The target is a head decoration protein from Bacillota.

Target sequence: MPYVKAIEKFQRANFLASSKVQAFTYLVSDVGVTPDANGKKIVKAGTILPTNDATAVGILYTDVDVTNGPQPGSLIVEAYVLEARLHTAPEDAAKTALKEIKFR

Starting minibinder sequence: SSLRERLEELYEEFKRKFGDSELLMITFQMFKYFVLRGAEESPERAEKKLERLYEVERPNFSGEERENLREIYEAIMRAVRS

Predicted structure:
């Protein structure tokens, strides 16, 4: 009987330049998140949190479904990131604040 | 004692008070982590990170849980400033 491989469900985010990644648990807010066509409120991987500015503390590693309220997610705090693959360009102030993330 | 040690003591205190709230305790650990990272730069940086994170997280809690989050925030801020 085949077993389900959890690893196969954890795809490496396409904006990472290498497997050198560190992440920390972050409570992802549902405030201001617009429901999609299916009524789901999704905070997308690649989102700079809490804000794309000098207060940035990391980049969201995987999508988080906050339809039913805030949820824990995985926040990248150290990594090599392909800036052009992020859905939203990091502002210069955010890049300065994210001292352990190297943008390429 | 170091800021890390003070925050670890606060964690155990709040775990006894609010340990039934998974989200409050996750949020405590989140605040502690980023405060310690900010403190590596300066005490002022730790304060700014905590203030912003609290502002963003406060709407995620309501009623008594929001007041409990405020208590956590104030305790951590006192530890940073001491």
């Amino acid at each position: 009987m085949p077993y389900v491989k959890a690893i196969e469900k954890f795809q490496r985010a396409n904006f990472l330049a290498s497997s050198k990644v560190q992440a920390f648990t972050y409570l992802v807010s549902d405030v201001g998140v617009t429901p999609d066509a299916n009524g789901k409120k999704i905070v997308k991987a690649g989102t700079i949190l809490p804000t794309n500015d000098a207060t940035a503390v990391g980049i969201l590693y995987t999508d988080v479904d906050v339809t039913n309220g805030p949820q824990p997610g995985s926040l990248i705090v150290e990594a090599y990131v392909l800036e052009a693959r992020l859905h939203t360009a990091p502002e210069d102030a955010a890049k300065t604040a994210l001292k352990e993330i190297k943008f390429r | 004692s170091s800021l890390r040690e003070r925050l670890e003591e606060l964690y155990e205190e709040f775990k006894r008070k609010f340990g039934d709230s998974e989200l409050l305790m996750i949020t405590f650990q989140m605040f502690k982590y980023f405060v310690l990272r900010g403190a590596e730069e300066s005490p002022e940086r730790a304060e700014k990170k905590l203030e912003r994170l609290y502002e963003v997280e406060r709407p995620n809690f309501s009623g008594e849980e929001r007041e409990n989050l405020r208590e956590i925030y104030e305790a951590i801020m006192r530890a940073v400033r001491s």

All structures and binding outcomes here are computed predictions, and none has been measured.

## Step 1: positions 23, 29 and 33

Compared with the starting design, p.Leu23Met with p.Gln29Glu and p.Tyr33Phe is predicted to enhance affinity greatly. All three sit in binder helix 2. Leu23 only grazes target Leu27, whereas methionine rests against both Leu27 and Pro70. Binder residue 33 loses its hydroxyl but stays against the target's hydrophobic Phe24 and Val77, and residue 29 remains peripheral. Better nonpolar packing is a plausible cause, though no single edit can take the credit. This variant becomes the current lead.

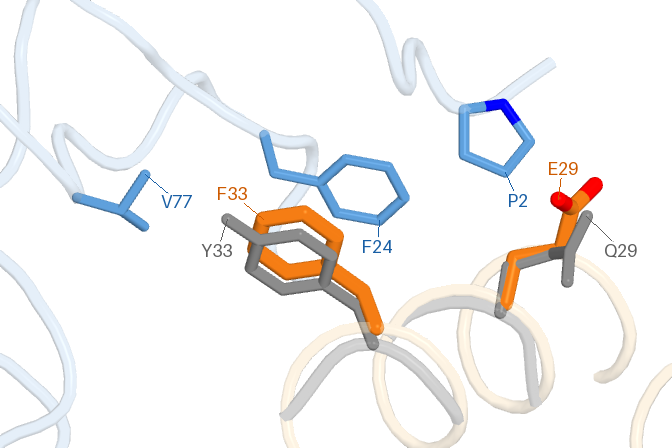
Binder edits p.Tyr33Phe and p.Gln29Glu near target Pro2, Phe24 and Val77, with old side chains gray, new ones orange and target residues blue. These views use one predicted model apiece and draw its polar contacts as dashes; the discussion ignores those that don't recur across predictions.

## Step 2: positions 56 and 60

The p.Val56Gln, p.Asn60Phe variant is expected to bind far less avidly than the current lead. In binder helix 3, Val56 touches target Pro50, and Asn60 hydrogen-bonds to target Ser29. Phenylalanine cannot make that bond, which may matter, but the variant yields no reliable complex to inspect.

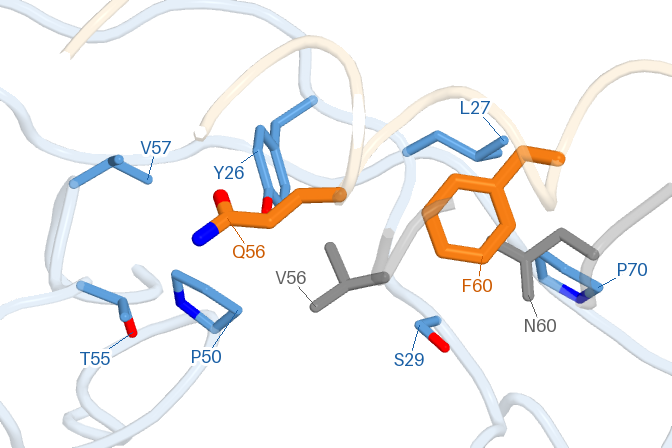
Edits p.Asn60Phe and p.Val56Gln with target Ser29, Pro50 and Pro70.

## Step 3: positions 29, 37 and 53

Together, p.Glu29Tyr, p.Arg37Tyr and p.Leu53Tyr sharply reduce predicted affinity. The variant cannot be placed with confidence. Likely costs are losing binder Arg37's salt bridge to target Glu100 and putting a hydroxyl where binder Leu53 meets target Tyr26 and Pro50. The current lead stands.

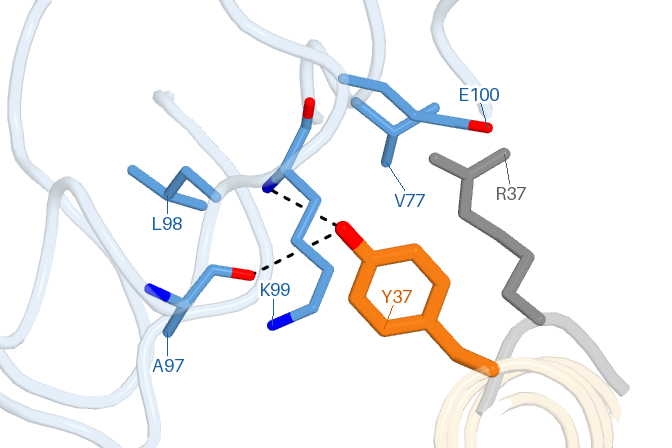
Edit p.Arg37Tyr with target Val77, Lys99 and Glu100.

## Step 4: positions 53 and 59

Should p.Leu53Ile and p.Pro59Trp be made, recognition of the target is predicted to deteriorate badly. Binder residue 53 trades target Tyr26 and Pro50 for Val57, and binder Glu57 comes off target Leu27. The tryptophan, like the proline, merely brushes target Val31. Isoleucine's branching near the backbone may fit this site poorly. Neither edit is kept.

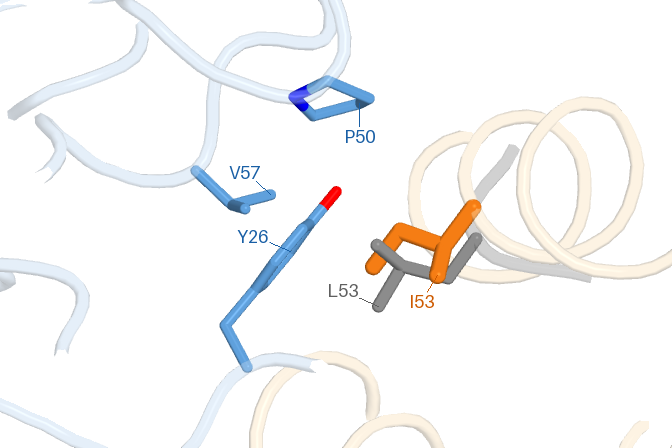
Edit p.Leu53Ile with target Tyr26, Pro50 and Val57.

## Step 5: positions 20 and 49

Compared with the current lead, p.Asp20Gly with p.Lys49Ile is predicted to enhance affinity. In binder helix 3, Lys49 hardly reaches target Val57, while isoleucine settles against both Val57 and Thr55. Binder Lys48 also picks up target Thr55. The added packing probably helps, although loop residue 20, with no stable target contact before or after, could contribute indirectly. Both edits join the current lead.

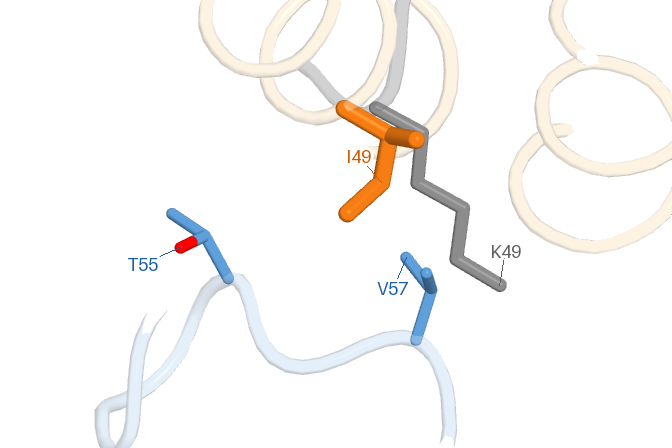
Edit p.Lys49Ile with target Thr55 and Val57.

## Step 6: positions 52, 53 and 57

The p.Arg52Tyr, p.Leu53Ile, p.Glu57Leu variant is expected to bind much less avidly than the current lead. Tyrosine loses the arginine's hydrogen bond to target Thr51 and its contact with Pro50, and isoleucine only skims the surface leucine covered. Binder Lys48 and Ile49 also leave target Thr55, suggesting a poorly seated helix 3.

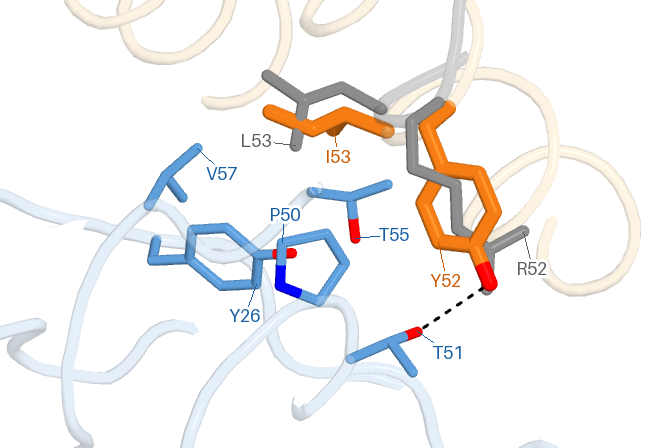
Edits p.Arg52Tyr and p.Leu53Ile with target Tyr26, Pro50, Thr51 and Thr55.

## Step 7: positions 33, 52 and 57

Combining p.Phe33Ile, p.Arg52Asn and p.Glu57Tyr strongly reduces modelled affinity. The asparagine hydrogen-bonds to target Thr51 and Thr55, and the tyrosine to target Tyr26 and the Leu27 backbone. However, binder residue 33 loses target Val77, and binder Leu53 loses target Tyr26. New hydrogen bonds apparently do not repay the lost packing.

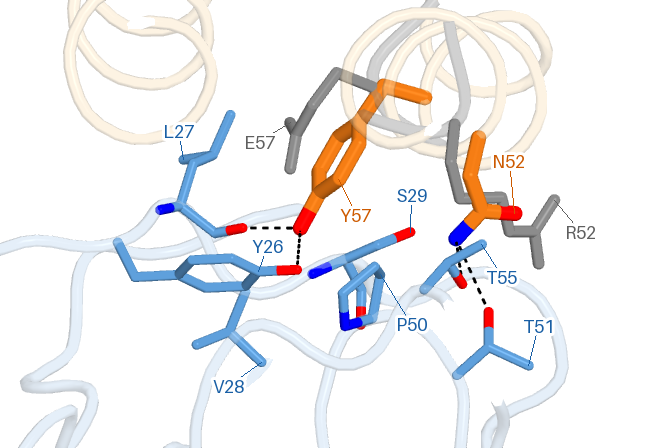
Edits p.Glu57Tyr and p.Arg52Asn with target Tyr26, Leu27, Thr51 and Thr55.

## Step 8: positions 34 and 41

With p.Phe34Trp and p.Glu41Thr, recognition is expected to deteriorate substantially. The larger ring in helix 2 keeps target Val57, Leu75 and Val77 and adds Phe24 and Tyr26. Yet binder Phe33 loses target Val77, binder Lys48 and Ile49 lose target Thr55, and the shorter threonine scarcely reaches target Lys99. Tryptophan may be gaining its contacts at its neighbours' expense.

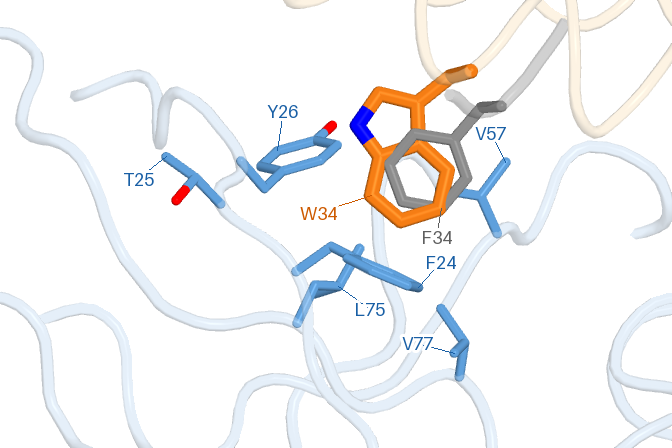
Edit p.Phe34Trp with target Phe24, Tyr26, Val57, Leu75 and Val77.

## Step 9: positions 30, 48 and 53

Against the current lead, p.Met30Gln with p.Lys48Leu and p.Leu53Gly is predicted to reduce affinity severely. No dependable pose emerges. Binder Met30 and Leu53 both normally lie against target Tyr26, so making one polar and removing the other's side chain probably strips away central hydrophobic packing.

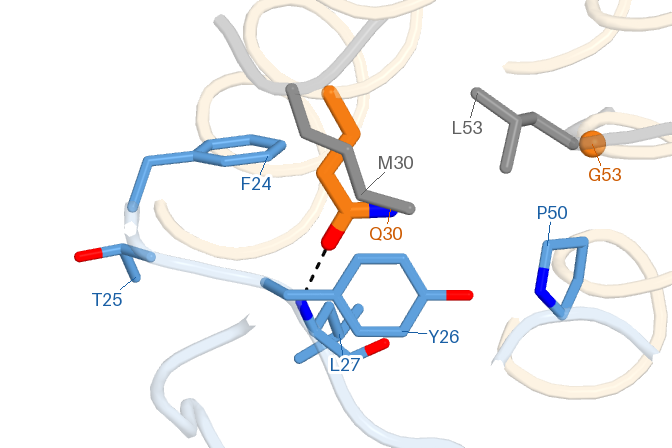
Edits p.Met30Gln and p.Leu53Gly with target Tyr26, Leu27 and Pro50.

## Step 10: positions 52, 57 and 61

The p.Arg52Met, p.Glu57Trp, p.Phe61Tyr variant is predicted to bind far less avidly than the current lead. Methionine retains the arginine's packing but not its bond to target Thr51. Tryptophan spreads from target Leu27 onto Val28, Ser29 and Pro70, while binder loop residue 61 nearly lets go of Leu27. The wider footprint seemingly cannot offset these losses.

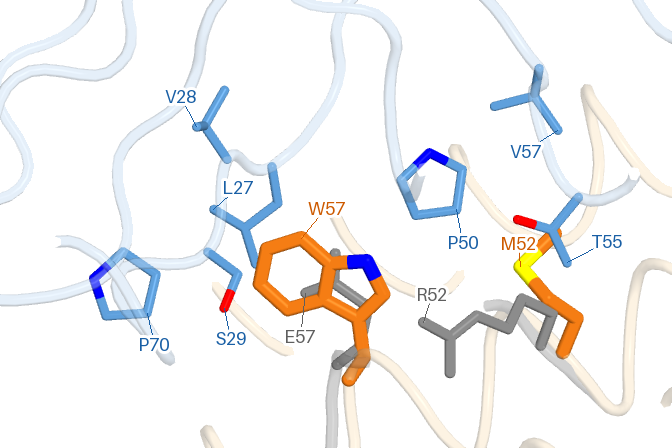
Edits p.Arg52Met and p.Glu57Trp with target Leu27, Pro50, Thr55 and Pro70.

## Step 11: positions 33, 53 and 61

The edits p.Phe33Trp, p.Leu53Ala and p.Phe61Leu greatly reduce computed affinity. The binding mode is uncertain. Smaller side chains may leave gaps over target Tyr26, Pro50 and Leu27, while tryptophan may crowd target Phe24 and Val77.

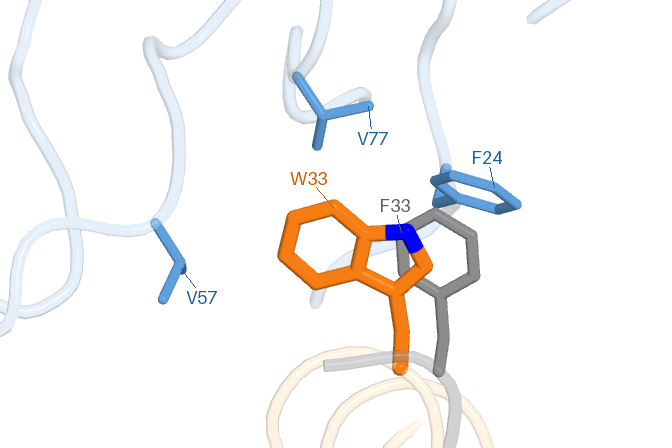
Edit p.Phe33Trp with target Phe24, Val57 and Val77.

## Step 12: positions 52, 57 and 61 again

Should p.Arg52Glu, p.Glu57Val and p.Phe61Asp be made, predicted recognition will deteriorate steeply. Glutamate and valine keep their predecessors' contacts, but aspartate abandons target Leu27, and binder Asn60 loses target Ser29. Replacing a ring with a charge beside a leucine is a reasonable suspect.

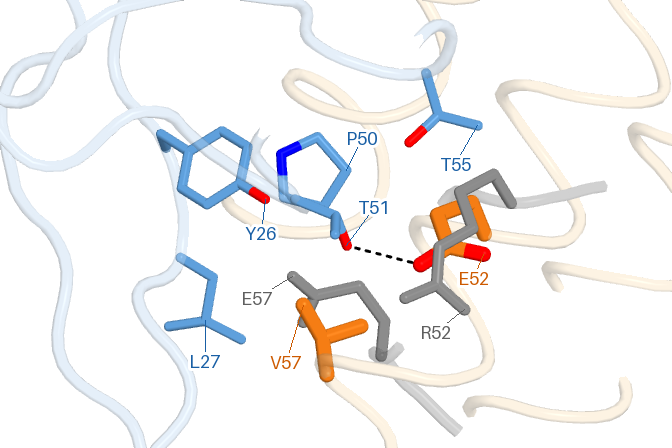
Edits p.Arg52Glu and p.Glu57Val with target Leu27, Pro50, Thr51 and Thr55.

## Step 13: positions 30 and 60

Relative to the current lead, p.Met30Lys with p.Asn60Tyr is predicted to reduce affinity drastically. There is no trustworthy complex, but lysine would bring a charge onto target Tyr26 and Leu27, and tyrosine may be too large to reproduce asparagine's bond to target Ser29.

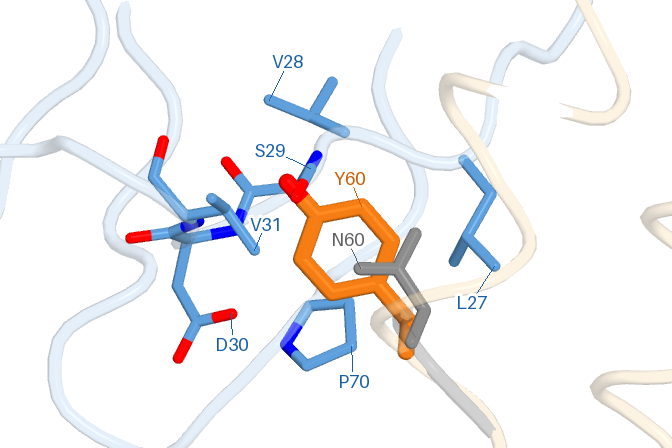
Edit p.Asn60Tyr, laid onto the earlier design's pose, with target Ser29, Asp30 and Pro70.

## Step 14: positions 29, 53 and 57

The p.Glu29Arg, p.Leu53Phe, p.Glu57Leu variant is expected to bind about as well as the current lead. Phenylalanine keeps target Tyr26 and Pro50 and adds Val57, leucine holds target Leu27, and the charge reversal falls at the interface's edge. Binder Ile49 loses target Thr55 here too, so that loss alone is unlikely to explain earlier setbacks. The current lead stays.

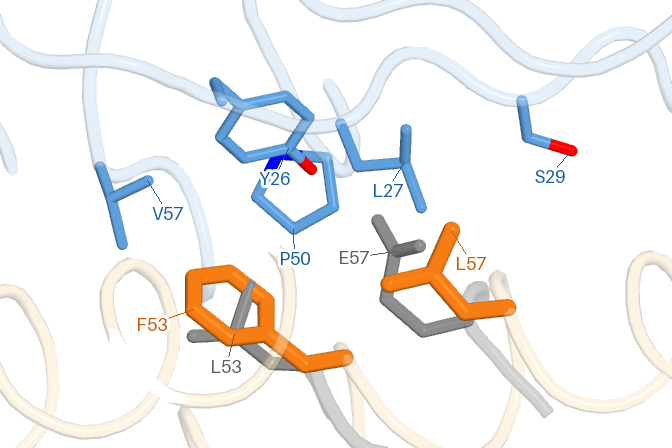
Edits p.Leu53Phe and p.Glu57Leu with target Tyr26, Leu27, Pro50 and Val57.

## Step 15: positions 30, 33 and 34

Introducing p.Met30Val, p.Phe33Trp and p.Phe34Trp reduces predicted affinity by a wide margin. No convincing pose is found. Two adjacent tryptophans may overfill the space against the target's strands, and valine probably lacks methionine's reach toward target Tyr26 and Leu27.

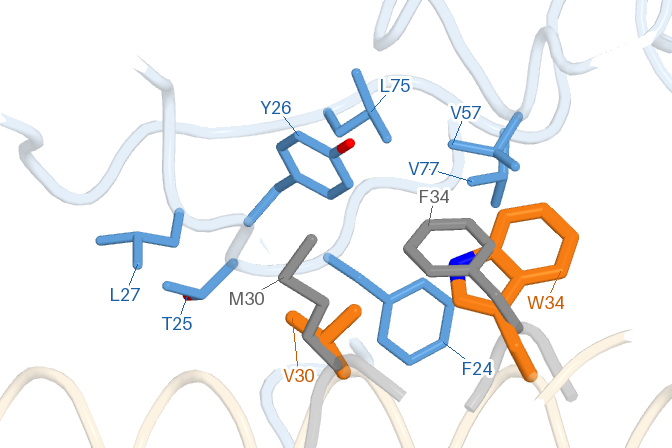
Edits p.Phe34Trp and p.Met30Val with target Tyr26, Leu27, Leu75 and Val77.

## Step 16: positions 34, 37 and 61

If p.Phe34His, p.Arg37Ala and p.Phe61Gln are made, recognition is expected to deteriorate heavily. The pose is unresolved, but two hydrophobic binder contacts turn polar and the salt bridge to target Glu100 becomes impossible. Any of these could contribute.

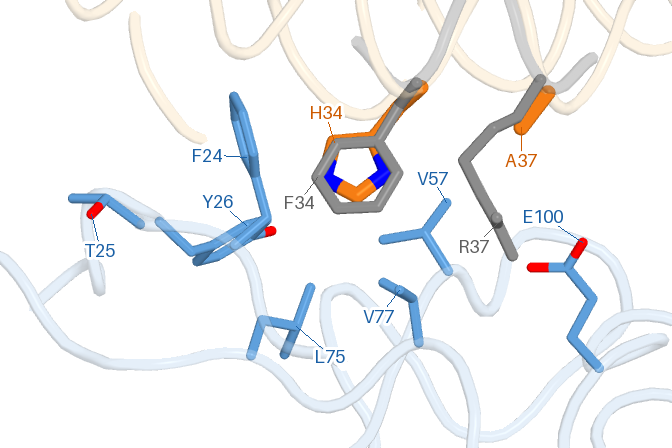
Edits p.Phe34His and p.Arg37Ala with target Val57, Leu75, Val77 and Glu100.

## Step 17: positions 23, 33 and 57

Compared with the current lead, p.Met23Glu with p.Phe33Tyr and p.Glu57Gln is predicted to roughly preserve affinity. Glutamate still leans on target Leu27, and glutamine adds a hydrogen bond to that residue's backbone, while tyrosine keeps target Phe24 but loses Val77. Gains and losses may cancel, and the edits are not carried forward.

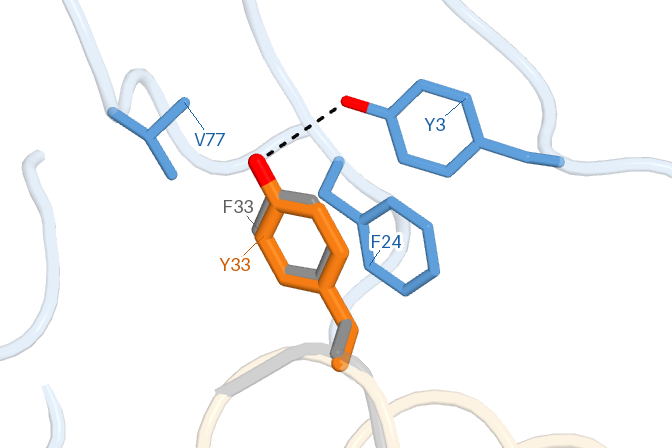
Edit p.Phe33Tyr with target Tyr3, Phe24 and Val77.

## What the predictions favor

The best design is the one from step 5, carrying p.Asp20Gly, p.Leu23Met, p.Gln29Glu, p.Tyr33Phe and p.Lys49Ile. It is predicted to bind far better than the start.

Final sequence: SSLRERLEELYEEFKRKFGGSEMLMITFEMFKFFVLRGAEESPERAEKILERLYEVERPNFSGEERENLREIYEAIMRAVRS

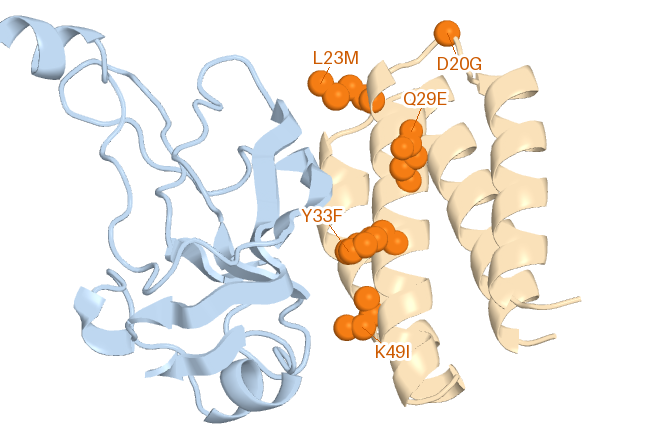
The final complex, with the target pale blue, the binder pale orange and side chains that differ from the start as orange spheres.

The predictions favor closely fitted hydrophobic side chains on the target's strands. Binder helix 2 supplies Met30 for target Tyr26 and Leu27, Phe33 for target Phe24 and Val77, and Phe34 for target Val57, Leu75 and Val77. Further along the binder, Ile49 covers target Thr55 and Val57, residue 53 suits leucine or apparently phenylalanine, and Phe61 covers target Leu27.

Around that core, the favored designs keep binder Arg37 paired with target Glu100, Arg52 with target Thr51, and Asn60 with target Ser29. Binder positions 23, 29 and 57 look more permissive, although aromatics at 57 appear only in variants predicted to be much weaker.

The predictions argue against polar residues at binder positions 30, 34 and 61, tryptophan at 33 or 34, aromatics at 60, and small or beta-branched residues at 53. Since every step changes several residues, these preferences are inferences from combinations. Extra contacts are no guarantee of better predicted binding when they come at the cost of existing ones.